Nanobody design against a Chloroflexota NifU family protein

The target was a NifU family protein from a Chloroflexota bacterium, possibly a single domain of the full protein.

Target sequence: MRDQIEGVLEKFRPGFQADGADLALGNVDGGNVEVKLLVGPNTCEECMLPPDQLEKMFEMSIKQSVATVQSVKVVREEALT

Starting nanobody (VHH, 122 residues): EVQLQASGGGLVQAGGSLRLSCAASGSIRRVLMMAWYRQSPGKERELVAKSVLDYVIYADSVKGRFTISNDAAKNTVDLQMNSLKPEDTAVYYCNAVVLLDNVPPDPLDEVWGQGTQVTVSS

Computed backbone of the complex, before any changes:
């Protein structure tokens, strides 16, 4: 399950990296998935979608590969330098 | 496989308009995200506009002048560029994340188009 979810997120990473951000897979607890939005000083903040829109996008995308996923939570993390 | 074709670039006078088009081809069930980025010589690529599940984001530098629009039936995303300025001169790239139709366990693809040159003369 975790590897399949990471495979989906890898498709999104180039776009976020173009905006000065990145993604990482956080906790996976049953069907509940945490996606970390990695940001830093060079992140284009105006480029970022609201958390609820990101969650909808990731949920839709991950469910296509991993039907047992129920929800996605996006958490922001100041991890890029 | 999925390919993006960007078109509509060219030379225009300041204050003029251009319409860019990005067409996605291949076995696509749905376009999840489509975006326009631009890159001027000596600068990093920057976002111009992004459309995700009907939510739209514009860079501050183009708000009120540029409009993104999609045609889901044709899998195209257009960028209408009005009130063009010399600083809008760049190569414009389209980018998409798509859901593939009837594909193996990895139903997503991320693709970039070749650039289209936009030149705005004063």
């Amino acid at each position: 399950m975790r590897d399949q979810i990471e495979g989906v997120l890898e498709k999104f990473r180039p776009g976020f990296q173009a905006d000065g951000a990145d993604l990482a897979l956080g906790n996976v607890d049953g069907g509940n998935v945490e996606v970390k939005l990695l940001v830093g000083p060079n992140t284009c903040e105006e480029c970022m979608l609201p958390p609820d829109q990101l969650e909808k996008m990731f949920e839709m995308s991950i469910k296509q590969s991993v039907a047992t996923v129920q929800s996605v939570k996006v958490v922001r993390e100041e991890a890029l330098t | 496989e999925v390919q993006l074709q960007a078109s509509g670039g060219g030379l225009v006078q300041a204050g003029g308009s251009l319409r860019l088009s990005c067409a996605a081809s291949g076995s696509i069930r749905r376009v999840l995200m489509m975006a326009w980025y631009r890159q001027s010589p000596g600068k990093e690529r920057e976002l111009v506009a992004k459309s995700v599940l009907d939510y739209v984001i514009y860079a501050d530098s183009v708000k009120g002048r540029f409009t993104i629009s999609n045609d889901a039936a044709k899998n195209t995303v257009d960028l209408q560029m009005n009130s063009l300025k010399p600083e809008d001169t760049a190569v414009y790239y389209c980018n998409a994340v798509v859901l593939l139709d009837n594909v193996p366990p990895d139903p997503l693809d991320e693709v970039w188009g070749q650039g289209t040159q936009v030149t705005v003369s004063s």

The site on the target comprised helical residues from Val8 to Asp19, a stretch from Glu46 to Pro50 that runs from helix into loop, and a helical face from Gln53 to Ser65. Numbering is sequential along each chain and follows no antibody scheme. All structures and effects described here are computed predictions, with no experimental testing behind them.

At the start, the binder's CDR2 lay against target Cys47, Leu49 and Met57, with CDR1 beside target Met60 and CDR3 near target Lys11 and Gln64. Each step mutated the working design, meaning the best nanobody so far, and was compared with it.

The first step, p.Tyr55Leu + p.Ile57Gly + p.Asp109Leu, was predicted to weaken binding greatly. In CDR2, Tyr55 had rested against target Pro50 and Gln53, and Ile57 against target Cys47 and Leu49, while Asp109 in CDR3 only grazed target Lys11. The variant could not be placed reliably. Losing a ring and a branched side chain may have stripped cover from the target loop, although the mutations were not separated.

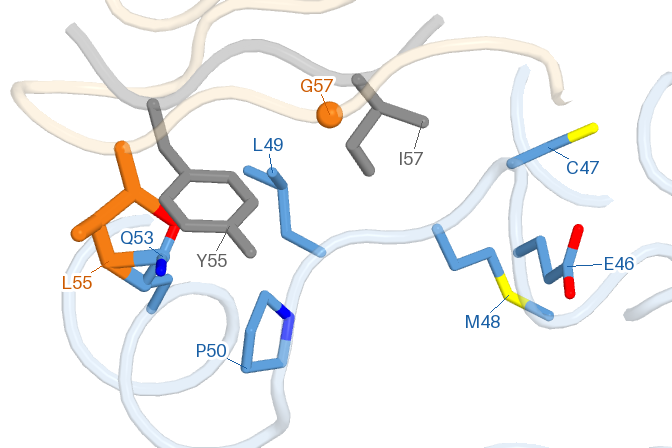
Binder p.Tyr55Leu and p.Ile57Gly near target Cys47, Leu49, Pro50 and Gln53, with old side chains gray, new ones orange and target residues blue. Each close-up shows one of several predicted models, with close polar atoms joined by dashes; the text goes by what most predictions agree on, which may be fewer bonds.

With p.Leu32Arg + p.Tyr55Phe + p.Asp106Arg, the nanobody was expected to be a much weaker binder. No dependable binding arrangement emerged. Leu32 in CDR1 had lightly touched target Phe12, Met60 and Ser61, and Asp106 in CDR3 had formed a salt bridge with target Lys11. Arginines would bring charge to the first, largely nonpolar patch and repulsion to the second, while Phe55 lacked the tyrosine hydroxyl. Any of these could have contributed.

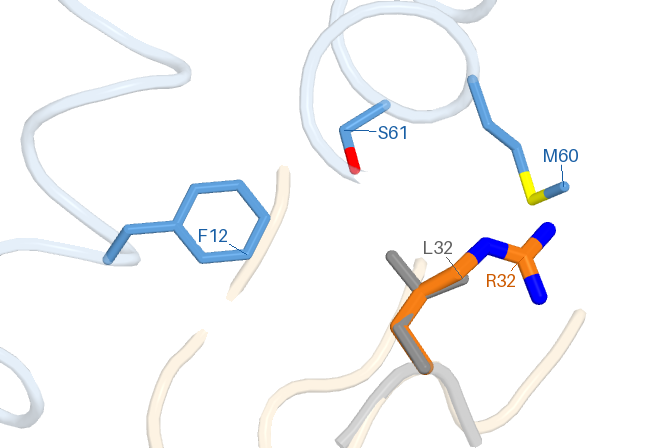
Binder p.Leu32Arg, laid onto the earlier pose, near target Phe12, Met60 and Ser61.

The CDR2 mutation p.Ile57Leu was predicted to strengthen binding greatly. Isoleucine had contacted target Cys47 and Leu49, whereas leucine leaned on Leu49. Binder Lys50 and Tyr55 also reached target Leu49, and binder Met33 met target Met57, though binder Pro107 slipped from target Gln64. Moving the side-chain branch outward perhaps let CDR2 settle more closely around the loop. This became the working design.

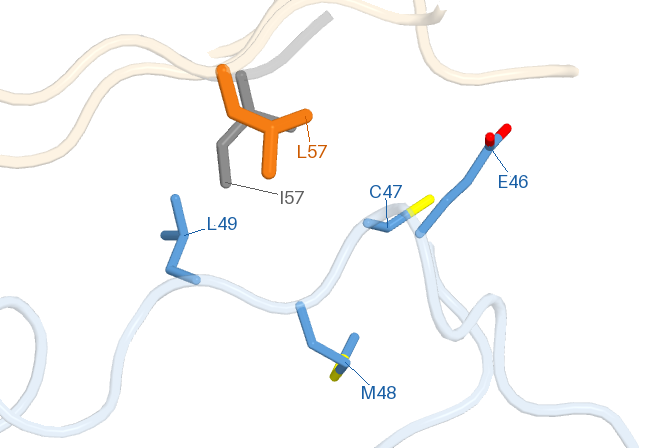
Binder p.Ile57Leu beside target Glu46, Cys47, Met48 and Leu49.

On its own, p.Leu32Arg was predicted to make the nanobody bind far more weakly. Leu32 had only brushed target Phe12, Met57, Met60 and Ser61, yet the arginine variant had no reliable placement. A long, charged side chain probably suited these mostly hydrophobic surroundings poorly. This mutation alone might therefore have accounted for the second step's result.

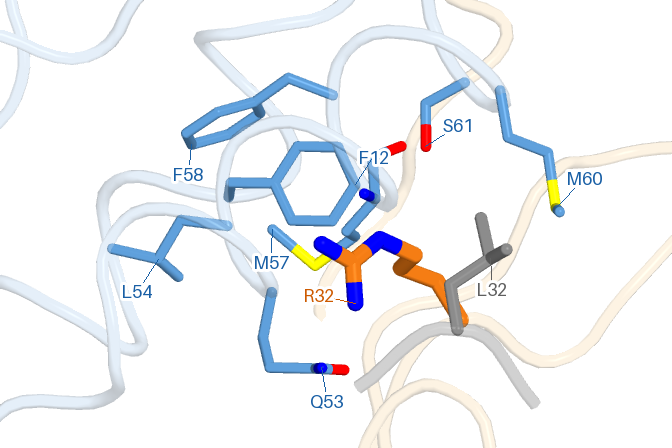
Binder p.Leu32Arg, superposed on the earlier pose, with target Phe12, Met57, Met60 and Ser61.

In CDR3, p.Asp106Trp + p.Pro107Thr + p.Leu108Gln was predicted to weaken binding sharply. Asp106 had paired with target Lys11, Pro107 had skimmed target Gln64 and Ser65, and Leu108 had sat against target Val8. The variant's position was uncertain. It gave up a negative charge, a rigid proline and a hydrophobic side chain together, so the cause remained unresolved.

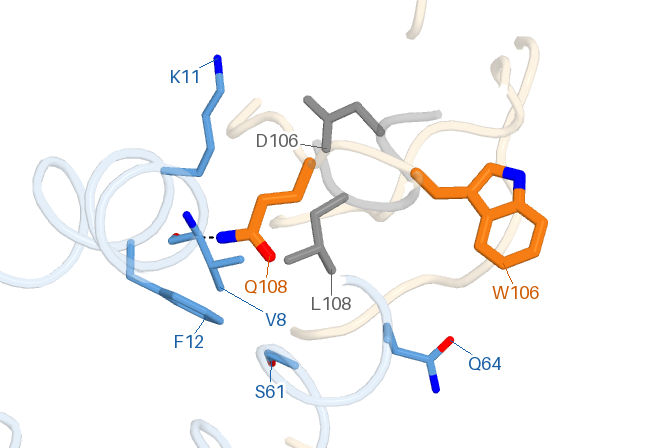
Binder p.Leu108Gln and p.Asp106Trp near target Val8, Lys11, Phe12, Ser61 and Gln64.

The next step, p.Glu110Gly in CDR3, was expected to give a stronger binder. Glutamate had lain against target Lys11 and Pro14 without a salt bridge, and glycine kept only a faint touch on Lys11. Elsewhere, binder Asp60 was no longer close to the like charge of target Glu46. Relief of that repulsion or extra backbone freedom may have helped, but the local contacts did not explain the gain. The mutation was kept.

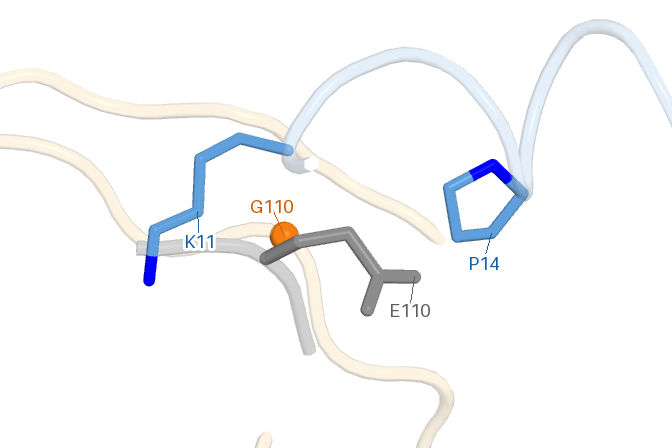
Binder p.Glu110Gly beside target Lys11 and Pro14.

A large drop in binding was predicted for p.Leu53Phe + p.Tyr55Ile + p.Leu57Tyr. In CDR2, Leu53 had nestled against target Lys56, Met57 and Met60, Tyr55 against target Leu49, Pro50 and Gln53, and Leu57 against target Cys47 and Leu49. No trustworthy complex was obtained. Exchanging aliphatic and aromatic shapes at all three positions plausibly spoiled the fit.

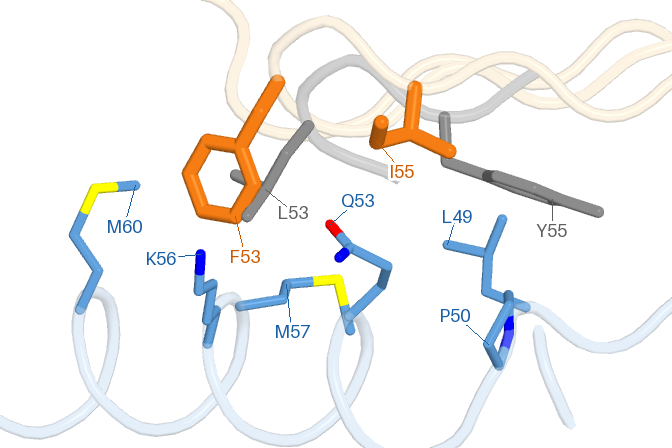
Binder p.Leu53Phe and p.Tyr55Ile with target Leu49, Pro50, Gln53, Lys56, Met57 and Met60.

The variant p.Asp54Glu + p.Val56Thr + p.Leu108Val was predicted to bind more tightly. Neither CDR2 position had made a lasting contact, and afterwards Glu54 just reached target Gln53 while Thr56 stayed clear. In CDR3, Leu108 had met target Val8 and Lys11, and the smaller valine met Lys11 and Ser61. The salt bridge to target Lys11 passed from binder Asp106 to Asp109, and binder Tyr37 gained a hydrogen bond to the backbone of target Gly15. CDR3 may have seated better, though no mutation could be credited individually. All three were carried forward.

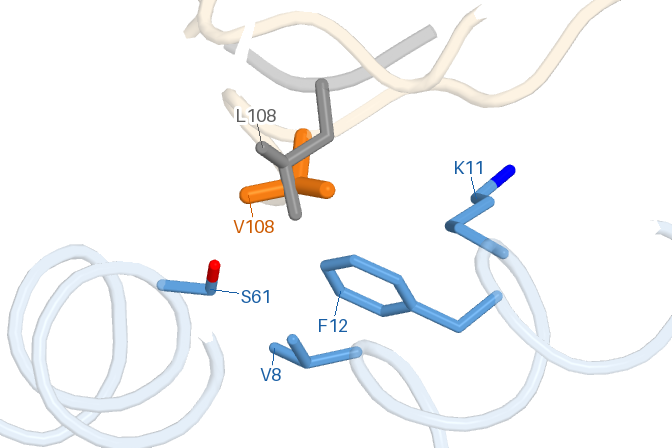
Binder p.Leu108Val near target Val8, Lys11, Phe12 and Ser61.

Introducing p.Tyr55Phe + p.Leu57Phe + p.Pro107Val was expected to yield a far weaker binder. Phe55 retained target Leu49 and Pro50 but lost Gln53, and position 57 moved from target Cys47 to Glu46. Position 107 left target Gln64 for Lys11, Phe12 and Ser61. Binder Leu32 lost target Met60, and framework Tyr37 lost its hydrogen bond to target Gly15 and its packing against Asp19. The new hydrophobic contacts apparently did not compensate for these losses.

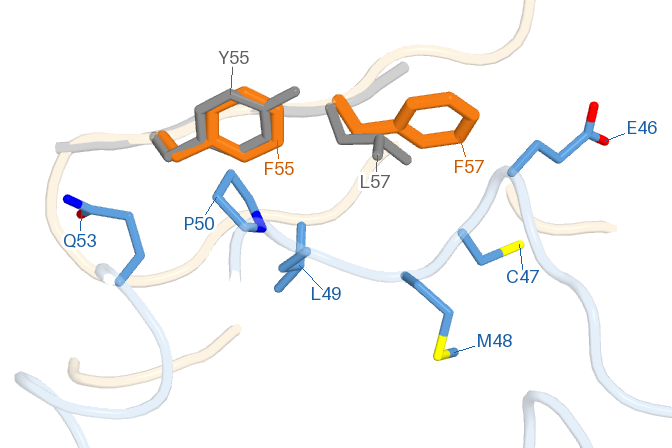
Binder p.Tyr55Phe and p.Leu57Phe along target Glu46 to Pro50 and Gln53.

For p.Lys50Thr + p.Leu53Tyr + p.Leu57Phe, binding was predicted to be much weaker. Binder Lys50 had formed a salt bridge with target Asp19, donated a hydrogen bond to the backbone of target Cys47 and touched target Leu49. Threonine is too short and lacks the charge to do the same, and rings may have crowded the leucines' places by target Met57 and Cys47. These remained inferences, as the variant found no convincing position.

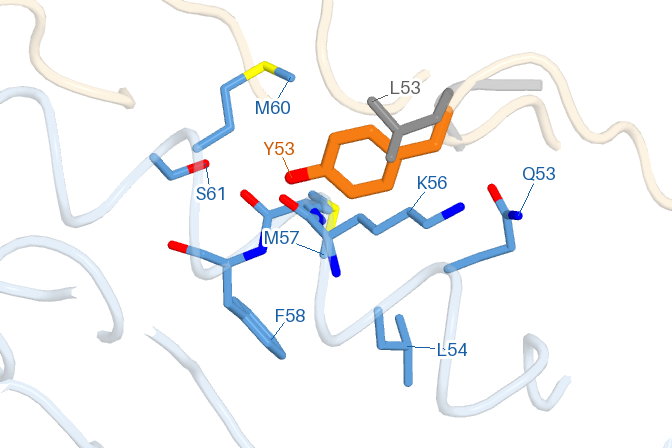
Binder p.Leu53Tyr, overlaid on the earlier pose, near target Gln53, Lys56, Met57 and Met60.

The polar set p.Lys50Asn + p.Leu53Glu + p.Tyr55Ser was predicted to weaken binding substantially. The nanobody adopted a different pose. Asn50 stayed by target Leu49 and hydrogen-bonded to Gln53, but the links to Asp19 and Cys47 were gone. Glu53 kept only target Met60, and Ser55 left the target loop to hydrogen-bond with Gln53 and Lys56. The new hydrogen bonds seemed a poor exchange for the salt bridge and hydrophobic cover.

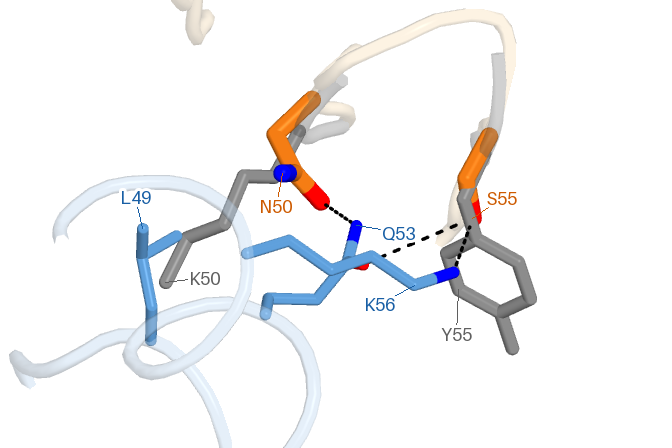
Binder p.Tyr55Ser and p.Lys50Asn with target Leu49, Gln53 and Lys56, the old binder laid onto the new pose.

With p.Pro107Leu alone, the design was expected to be a weaker binder. Proline had rested on target Gln64, whereas leucine turned to target Lys11. Binder Val97 and Asp109 also packed against that lysine, but binder Val108 lost target Lys11 and Ser61, and binder Leu32 lost target Met60. Proline probably held CDR3 in a useful shape, which would also fit the earlier threonine and valine variants.

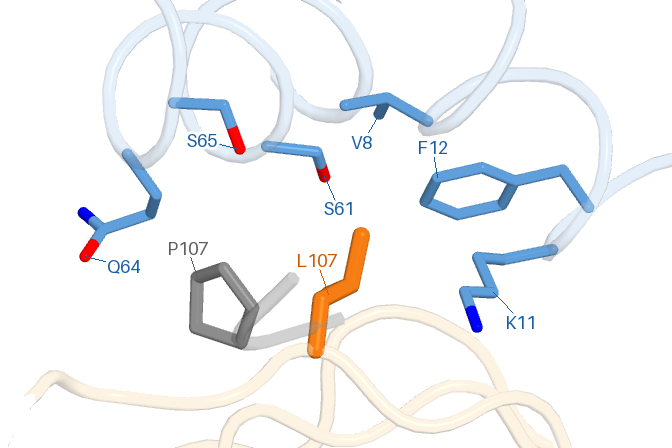
Binder p.Pro107Leu near target Lys11, Phe12, Ser61, Gln64 and Ser65.

The combination p.Leu53Ile + p.Val97Gly + p.Leu99Pro was predicted to bind far more weakly. Leu53 had covered target Lys56, Met57 and Met60, while in CDR3 Val97 had met target Phe12 and Leu99 target Gln64. The variant's placement was unreliable. Glycine could have left a gap, proline could have distorted the backbone, and isoleucine's different branching may also have mattered.

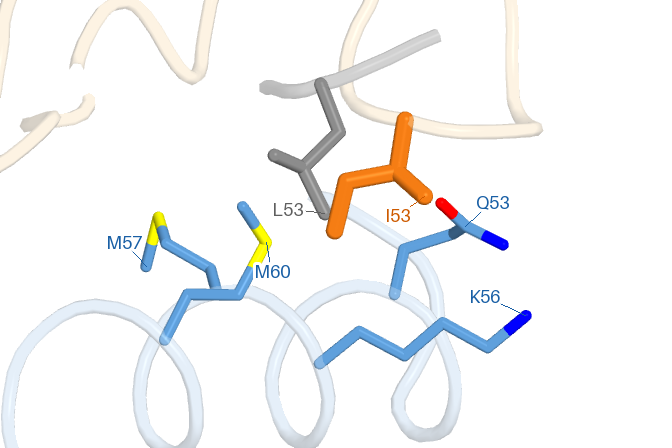
Binder p.Leu53Ile beside target Gln53, Lys56, Met57 and Met60.

Tighter binding was predicted for p.Leu32Val + p.Met33Leu + p.Asn102Gly. In CDR1, position 32 shifted from target Met60 to Met57, and position 33 kept target Met57 while giving up Phe12 and Phe16. Position 102 in CDR3 made no stable contact before or after. Binder Leu99 gained target Met60 and Ser61, and binder Pro107 gained target Ser65. Compact CDR1 side chains may have let CDR3 approach this helix, but the individual contributions were unknown. The set entered the working design.

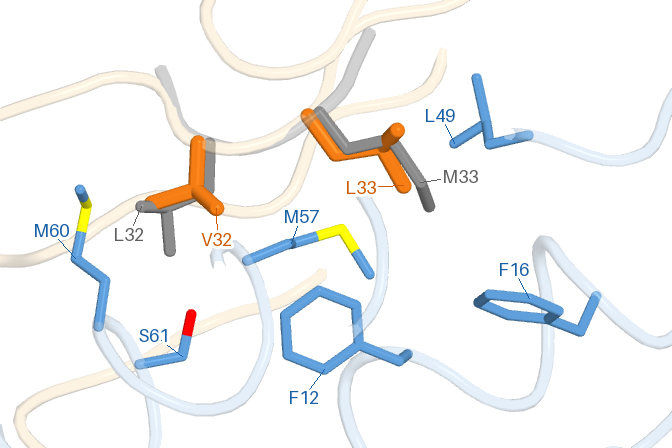
Binder p.Leu32Val and p.Met33Leu near target Phe12, Phe16, Met57 and Met60.

The mutation p.Val97Trp was predicted to weaken binding markedly. Valine had touched target Phe12, and tryptophan spread onto Lys11 and Gly15 as well. Binder Leu57 gained target Leu49 and binder Val108 gained target Phe12, but binder Tyr37 lost its hydrogen bond to target Gly15 and its packing against Ala18 and Asp19. The large ring probably wedged the framework away from that helix.

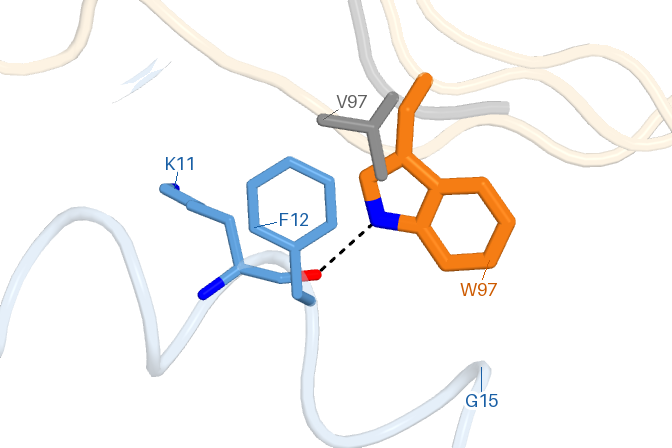
Binder p.Val97Trp with target Lys11, Phe12 and Gly15.

A much weaker binder was expected from p.Val108Trp. Valine had by then fitted among target Val8, Lys11, Ser61 and Gln64, whereas tryptophan only grazed Lys11. Binder Leu33 gained target Phe12, but binder Leu99 lost target Met60 and Ser61, and binder Pro107 lost target Gln64. The ring was presumably too large for the space between the helices and displaced CDR3.

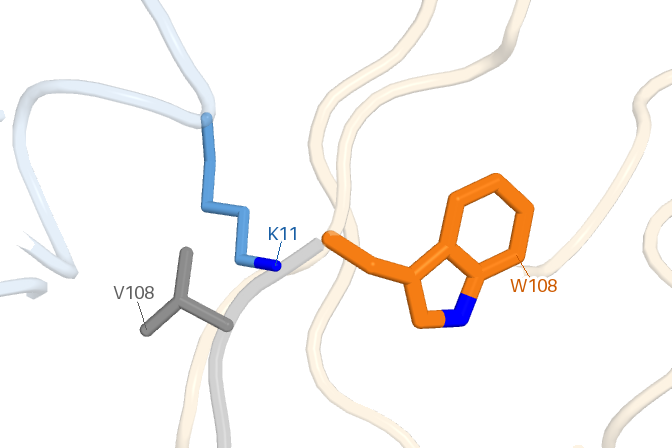
Binder p.Val108Trp beside target Lys11, with the old binder laid onto the new pose.

The best design overall carried p.Leu32Val + p.Met33Leu + p.Asp54Glu + p.Val56Thr + p.Ile57Leu + p.Asn102Gly + p.Leu108Val + p.Glu110Gly. It was predicted to bind far more tightly than the starting nanobody, with a confidently modelled interface.

Final sequence: EVQLQASGGGLVQAGGSLRLSCAASGSIRRVVLMAWYRQSPGKERELVAKSVLEYTLYADSVKGRFTISNDAAKNTVDLQMNSLKPEDTAVYYCNAVVLLDGVPPDPVDGVWGQGTQVTVSS

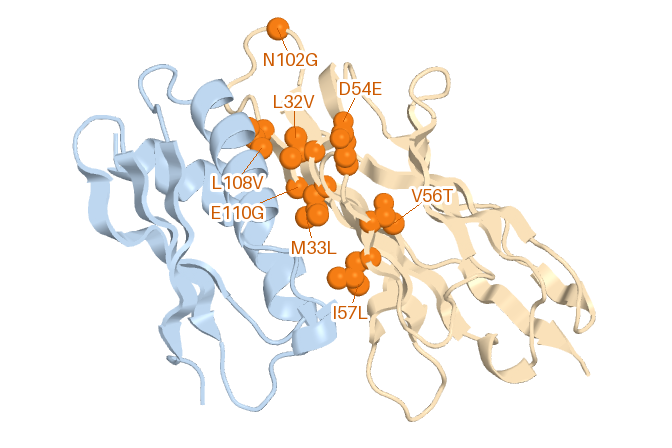
The whole final complex, with the target pale blue, the binder pale orange and side chains differing from the start as orange spheres.

The predictions favored closely fitting aliphatic side chains around a few polar anchors. Binder Lys50 and Tyr37 held target Asp19 and the backbones of Cys47 and Gly15, while binder Asp106 and Asp109 both paired with target Lys11 in the final model. On the target's Cys47 to Pro50 stretch, binder position 57 did best with leucine, alongside Val52 and Tyr55. The face around target Met57 and Met60 suited binder Val32, Leu33, Leu53 and Leu99. In CDR3, the models favored compact valines at 97 and 108, proline at 107 and glycine over glutamate at 110.

The clearest things to avoid were arginine at binder position 32, tryptophan at 97 or 108, and leucine at 107, each predicted to weaken binding on its own. Replacing binder Lys50, Leu53 or Tyr55, or putting a ring at 57, was also disfavored, though only tested in combinations. Added bulk was a poor trade in the models when it cost the contacts of binder Tyr37 or drew CDR3 off the helix bearing target Gln64.